Client: How does a nanobody grip a site made mostly of loops, where prolines and valines lie beside lysine and arginine? It has to cover nonpolar surface while accommodating charges and exposed backbone. The target is an integrase DNA-binding domain-containing protein from Paraglaciecola, possibly just one domain of it.

Target sequence: MPENRLKFTLRRLEKLEPVVKRTKFYDTENKGLVLEMFPTGAKFFRTIKRDGSSNRLITVTIGEFPSVTVEMAIKRHCELISEIINGID

Starting nanobody: EVQLQASGGGFVQPGGSLRLSCAASGATVSLYSVGWFRQAPGKEREFVSAIDGDNPDEHYYADSVKGRFTISRDNSKNTVYLQMNSLRAEDTATYYCAWQSSDSSSPAKTYWGQGTQVTVSS

The two are predicted to dock like this:
Amino acid sequence: MPENRLKFTLRRLEKLEPVVKRTKFYDTENKGLVLEMFPTGAKFFRTIKRDGSSNRLITVTIGEFPSVTVEMAIKRHCELISEIINGID
Amino acid sequence: EVQLQASGGGFVQPGGSLRLSCAASGATVSLYSVGWFRQAPGKEREFVSAIDGDNPDEHYYADSVKGRFTISRDNSKNTVYLQMNSLRAEDTATYYCAWQSSDSSSPAKTYWGQGTQVTVSS
């Protein structure tokens, strides 16, 4: 498994140590659900999925933690994955 | 073991300049993302500036310091610098350097210096 993996929870995401560069964290429970953290402390949920038809990596921003909660991010992530698999833009 | 030594702080009047330095042992600056954070009394530590070790042309600045502060590094001296110009009272803080490995681990470890005090007052 890539490093920077953790189960996404409110407490764990709040406790992330400051980063000196843009750093991706990967949810162990939802493949392709990512939190990108900036040195400023900003944290954004993203969905990352390879599109089988184009063989390109698709990245979609879900929203900023904590205004977007972990539960909201998981819900949106699942919708996005379904849309990508079914060829819906 | 990575050890960081920050220096160059001091007392300066508003409008003045200071240059902070952060030298390391146990780490090579070109293999790290390097940056500066600061903490004023009664406030949480905040981001000031950083150089992305994987993309060294990518420099970050907090909005409050853009145009006044410049981050740089000197690989031959294994040192990162913060040039602070047009200093204001609001820049008064303890400044901490931070070095983070650029490898793919969970931010594998951020190393912190002990801090250097910057005081801007008339």

Consultant: At the start, the binder's S33 and Q100 lie against target V20, and its D54 forms a salt bridge with target K21. Framework residues cover target P18 and P39. Numbering runs sequentially along each chain, without an antibody scheme. All structures and outcomes here are computed, with no experimental confirmation.

Client: What does S33T/G35Y in CDR1 do?

Consultant: It is predicted to be severely damaging. Binder S33 rests on target V20 and K21, while G35 just grazes V20. With both enlarged, the nanobody has no reliable placement, perhaps because that space is tight.

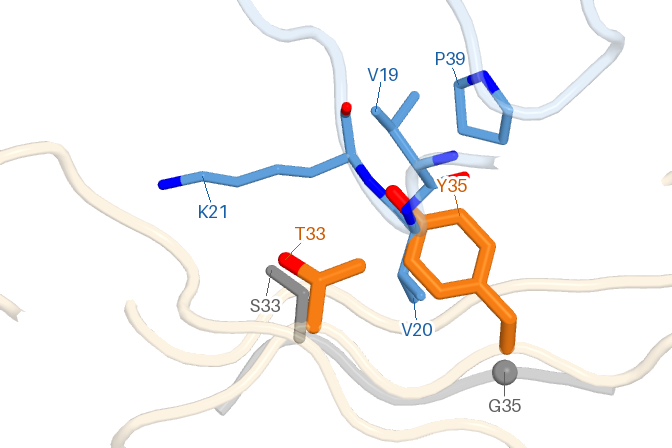
S33T/G35Y is laid onto the earlier pose near target V19, V20, K21 and P39, with old side chains gray, new ones orange and target residues blue. Each close-up shows one of several predicted models, with close polar atoms joined by dashes; the text counts only contacts that most of the models share.

Client: And Y32I/S101R, in CDR1 and CDR3?

Consultant: This outperforms the start in silico, and both swaps are carried forward. Position 32 has no steady target contact either way, and R101 gains only a light touch on target K21. Elsewhere, binder F37 gains packing on target V20, and A50 on target P39. A salt bridge forms between binder E58 and target R22, while D54 loses its own. The benefit may come from a resettled interface, but neither swap can be credited alone.

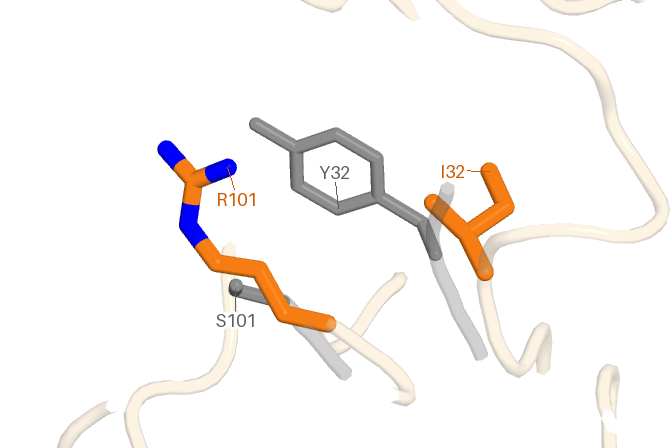
Y32I/S101R is shown, with no target residue close enough to draw.

Client: How about G35I with P107M in CDR3?

Consultant: The pair badly underperforms the best design so far in silico. Binder P107 sits against target P2 and E3 beforehand, and no dependable pose emerges afterward. Crowding at 35 or losing proline's rigidity could be responsible.

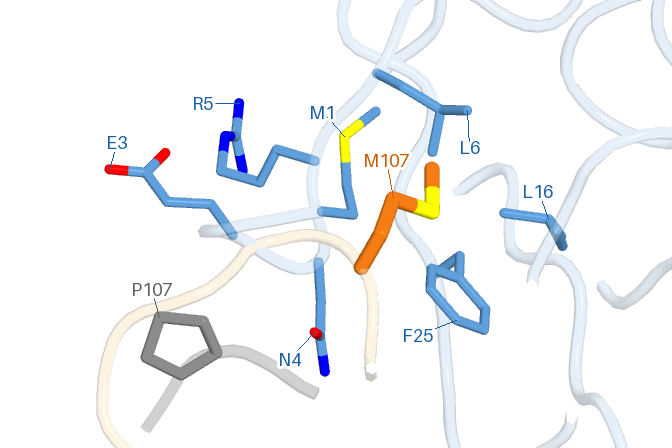
P107M is overlaid on the earlier pose near target E3, N4 and F25.

Client: What about E58A in CDR2 with S102A in CDR3?

Consultant: That is predicted to be damaging. Alanine at 58 cannot keep the salt bridge to target R22, whereas A102 retains its backbone hydrogen bond to target K21. Binder Q100 and D103 gain hydrogen bonds to K21, but Q100 loses one to target T23. The missing charge pair is a plausible cause.

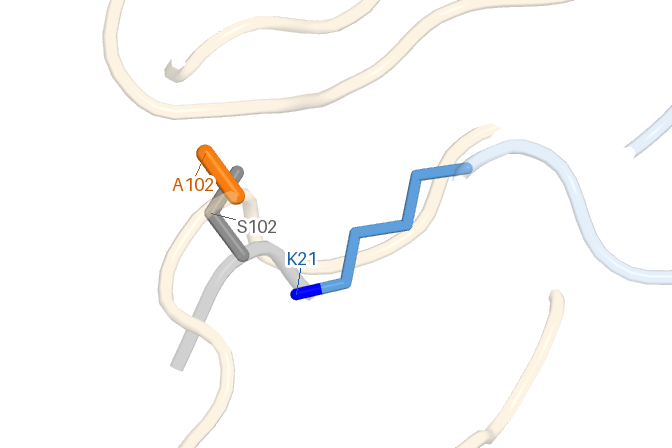
S102A is shown beside target K21.

Client: How does G35L/P107N fare?

Consultant: It underperforms heavily in silico. The light contact with target V20 and the packing against target P2 and E3 give way to an uncertain pose, so there are no new contacts to interpret.

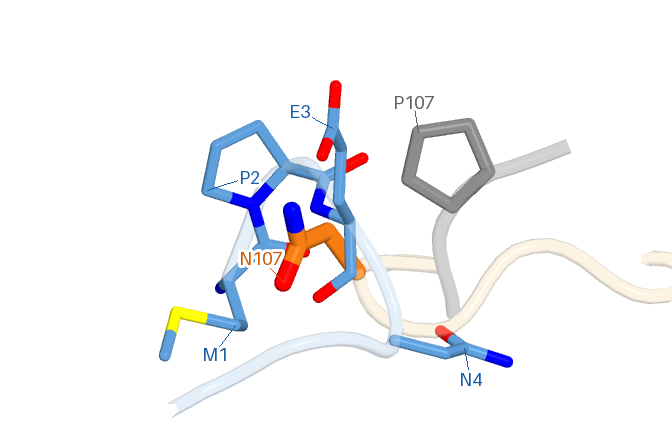
P107N is placed on the earlier pose near target M1, P2, E3 and N4.

Client: And G35Y with D52Y in CDR2?

Consultant: Severe damage is predicted, with no trustworthy arrangement of the complex. Binder G35 and D52 only brush target V20 and K21, respectively, but light contact need not mean room for aromatic rings.

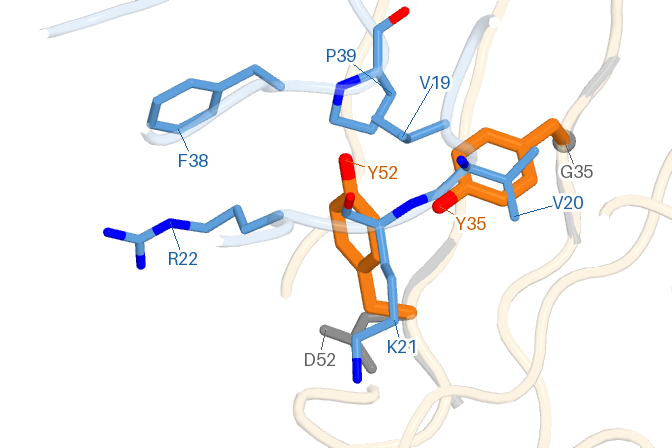
G35Y/D52Y is superimposed on the earlier pose near target V20, K21, R22 and P39.

Client: What happens with G35P plus T110S in CDR3?

Consultant: This variant underperforms by a wide margin in silico and cannot be placed reliably. Binder T110 hydrogen-bonds to the backbone of target P18, which serine could in principle also do. Proline constrains the backbone, making it the likelier culprit, though that is an inference.

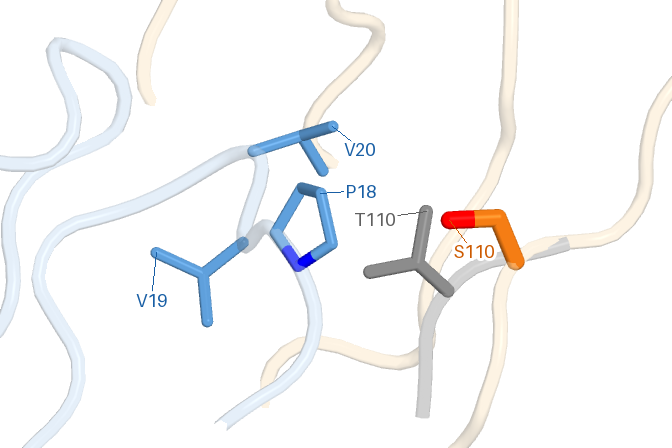
T110S is laid onto the earlier pose beside target P18, V19 and V20.

Client: What about D52Y/E58W?

Consultant: It is predicted to be damaging. Binder Y52 makes fuller contact with target K21 than aspartate does, but W58 finds no steady partner. The extra packing apparently fails to repay the lost salt bridge to target R22.

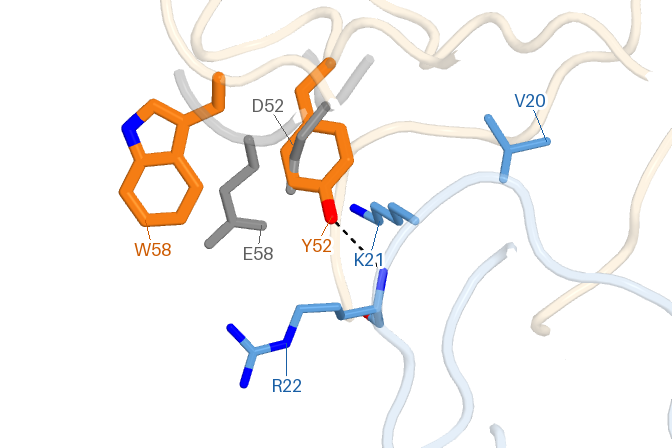
D52Y/E58W is shown with target V20, K21 and R22.

Client: And S33G/G35S?

Consultant: In silico it underperforms drastically, leaving no credible pose. One swap removes the side chain lying against target V20 and K21, and the other adds one next to V20. Either could upset the fit.

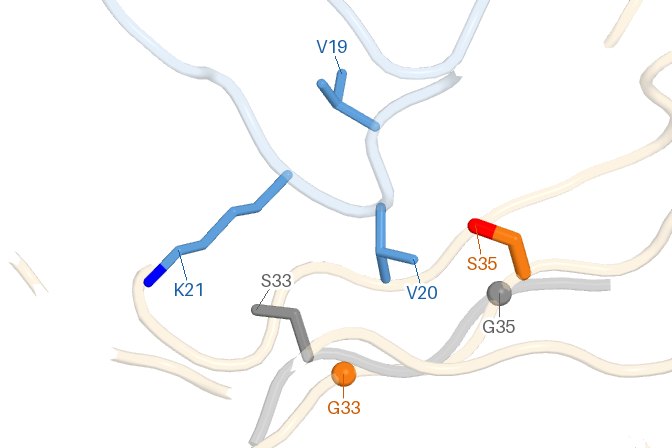
S33G/G35S appears beside target V19, V20 and K21.

Client: How does D52G do with Q100H in CDR3?

Consultant: The combination is predicted to be damaging. Binder Q100 hydrogen-bonds to target T23 and the backbone of V20. Histidine lies against target V19, V20 and K21 but makes neither bond, suggesting that its ring cannot match the flexible amide's geometry. Binder G52 also has no steady contact, and S102 loses its backbone bond to K21.

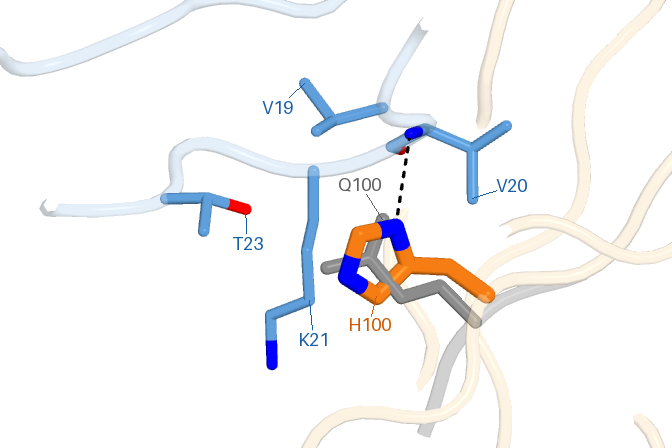
Q100H is shown among target V19, V20, K21 and T23.

Client: What of G35V/Q100M?

Consultant: It greatly underperforms in silico, and its placement is unresolved. Methionine lacks the amide that bonds to target V20 and T23, while valine adds a branched side chain beside V20. Both may contribute.

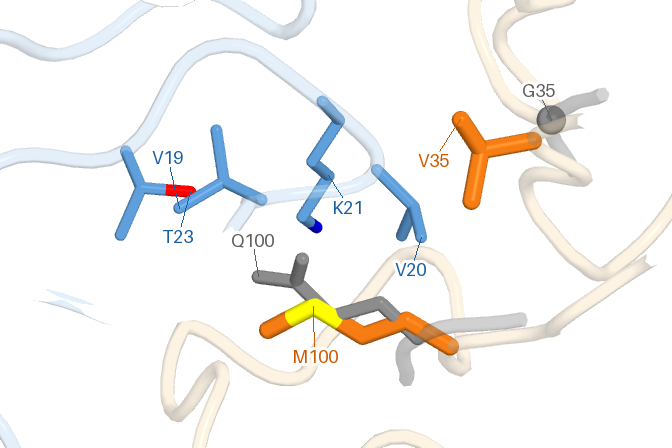
G35V/Q100M is shown with target V19, V20, K21 and T23.

Client: And S105D/T110I, both in CDR3?

Consultant: This is predicted to be advantageous and becomes the best design so far. Position 110 trades its hydrogen bond to the target backbone for packing against P18 and V20, and binder A50 now reaches V20 too. Position 105 has no steady contact before or after. Nonpolar coverage seems the likelier benefit, though the swaps are not separated.

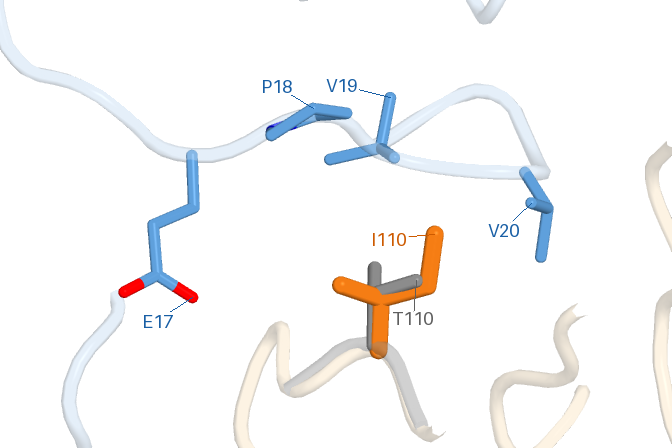
T110I is shown beside target E17, P18, V19 and V20.

Client: What does S102A/I110P do?

Consultant: It is predicted to be tolerated, with about the same result, so neither swap is kept. Binder A102 preserves the backbone bond to target K21, while P110 only skims target P18, V19 and V20. Binder A50 loses target V20, and A108 loses target N4 and F25. New backbone bonds from binder S104 to K21 and D105 to N4 may compensate.

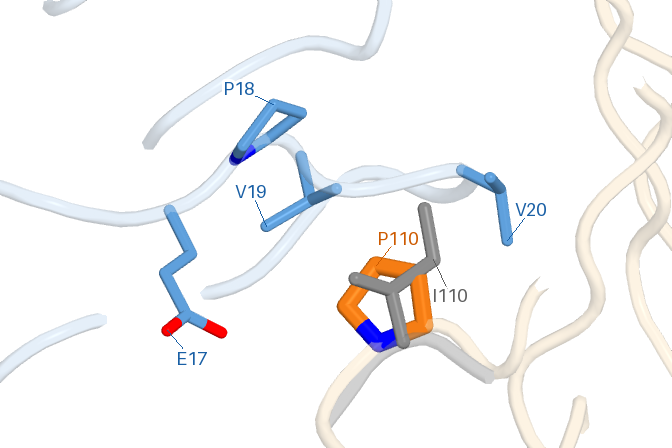
I110P appears with target E17, P18, V19 and V20.

Client: How about V34M in CDR1 with Q100H?

Consultant: Heavy damage is predicted. Position 34 only grazes target V20 with either side chain. Histidine again loses both glutamine hydrogen bonds, and here also the packing against target K21. Binder D54 regains its salt bridge to K21, apparently without making up the difference.

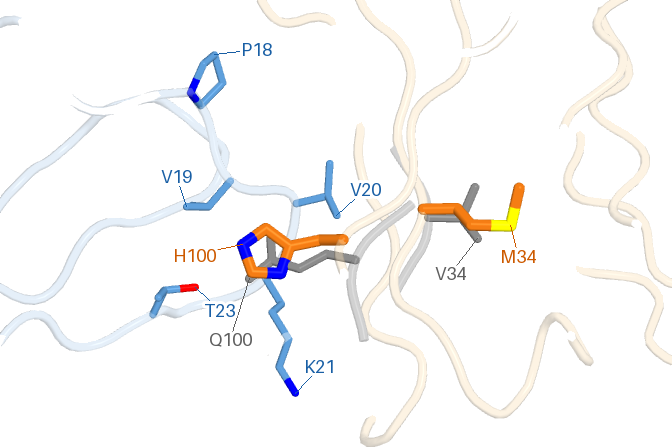
V34M/Q100H is shown near target V19, V20, K21 and T23.

Client: And S106A/I110L in CDR3?

Consultant: It outperforms the best design so far in silico and takes its place. Binder L110 covers target V19 as well as P18 and V20, while A106 gives up a backbone hydrogen bond to target N4. Leucine branches farther from the backbone than isoleucine and may fit this patch better, although A106 could contribute.

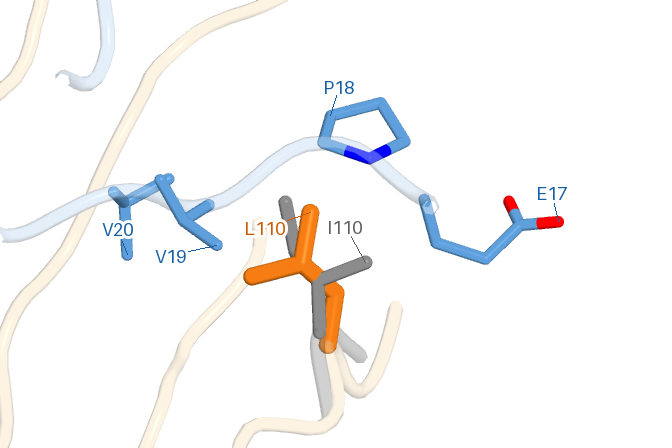
I110L is shown against target E17, P18, V19 and V20.

Client: What happens with G35A/E58D?

Consultant: The variant underperforms sharply in silico. Binder A35 packs against target V20, but F37 and A50 lose their contacts with it, and Q100 loses its bond to target T23. Even a methyl group may push V20 out of place. Meanwhile, D58 keeps the charge but loses the salt bridge to target R22, probably because it is shorter.

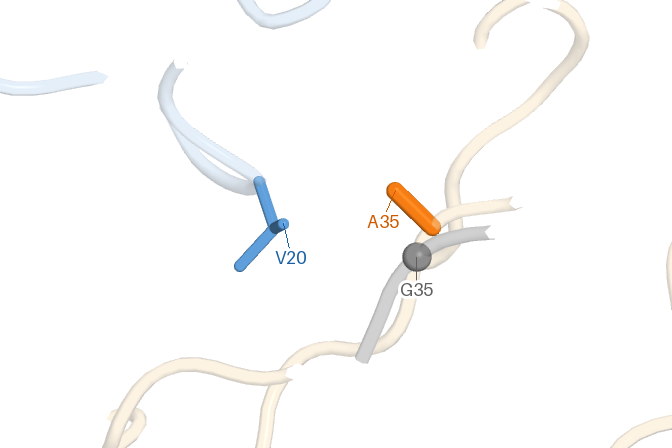
G35A is shown next to target V20.

Client: And G35L/D52T?

Consultant: That is predicted to be highly damaging. The original residues lightly touch target V20 and K21, and the variant has no convincing pose. Crowding at 35 would fit, but contacts cannot confirm it.

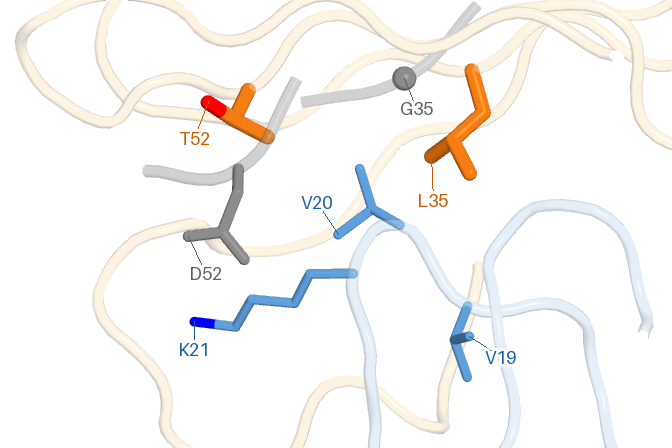
G35L/D52T appears near target V19, V20 and K21.

Client: What about S33D with D54Y in CDR2?

Consultant: It underperforms severely in silico. Binder D33 keeps contact with target K21 but loses V20, perhaps because a carboxylate suits that nonpolar neighbor poorly. Position 54 only brushes K21 either way. Binder Y60 gains a hydrogen bond to target R22 but leaves target T40, and Q100 loses its bond to target T23.

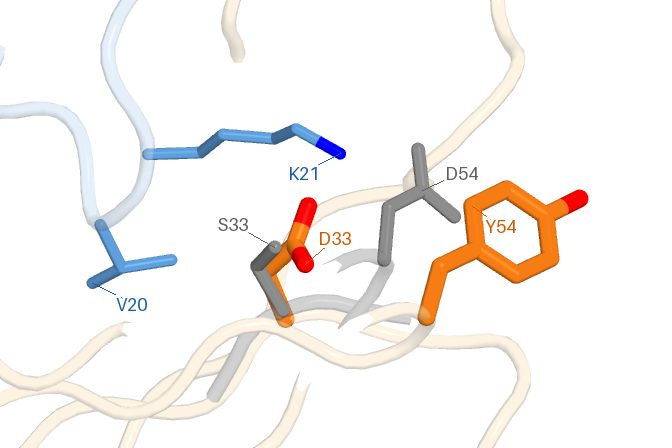
S33D/D54Y is shown with target V20 and K21.

Client: Which design is best overall?

Consultant: The one carrying Y32I/S101R/S105D/S106A/T110L. It far outperforms the start in silico, and its interface is predicted with confidence.

Final sequence: EVQLQASGGGFVQPGGSLRLSCAASGATVSLISVGWFRQAPGKEREFVSAIDGDNPDEHYYADSVKGRFTISRDNSKNTVYLQMNSLRAEDTATYYCAWQRSDSDAPAKLYWGQGTQVTVSS

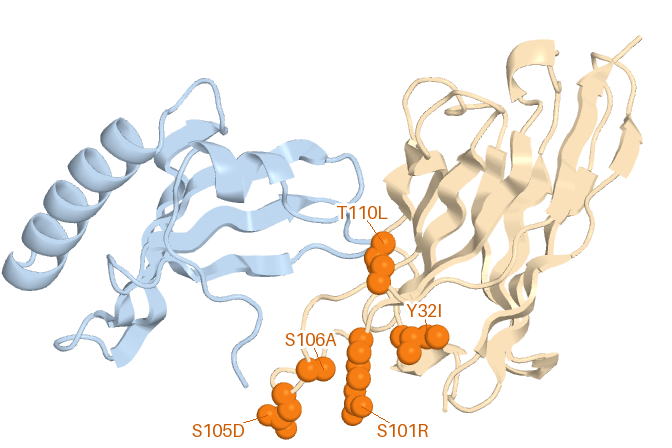
The whole final complex has the target in pale blue and the binder in pale orange, with side chains that differ from the start as orange spheres.

Client: So what does this target want from a binder?

Consultant: The predictions favor nonpolar coverage of target P18, V19 and V20, with leucine at binder position 110, supported by F37, A50 and a small, neutral S33. The framework aromatics F47 and Y60 cover target P39 and T40, while binder P107 and A108 reach target E3, N4 and F25. Two polar side chains are also favored: glutamine at 100, bonding to target T23 and the V20 backbone, and glutamate at 58, long enough to pair with target R22.

They favor keeping glycine at 35, since every variant replacing it fares far worse, although each also carries a second swap. With the same caution, they argue against shortening or neutralizing E58, replacing the amide of Q100, or changing S33, even when the variant gains a contact elsewhere.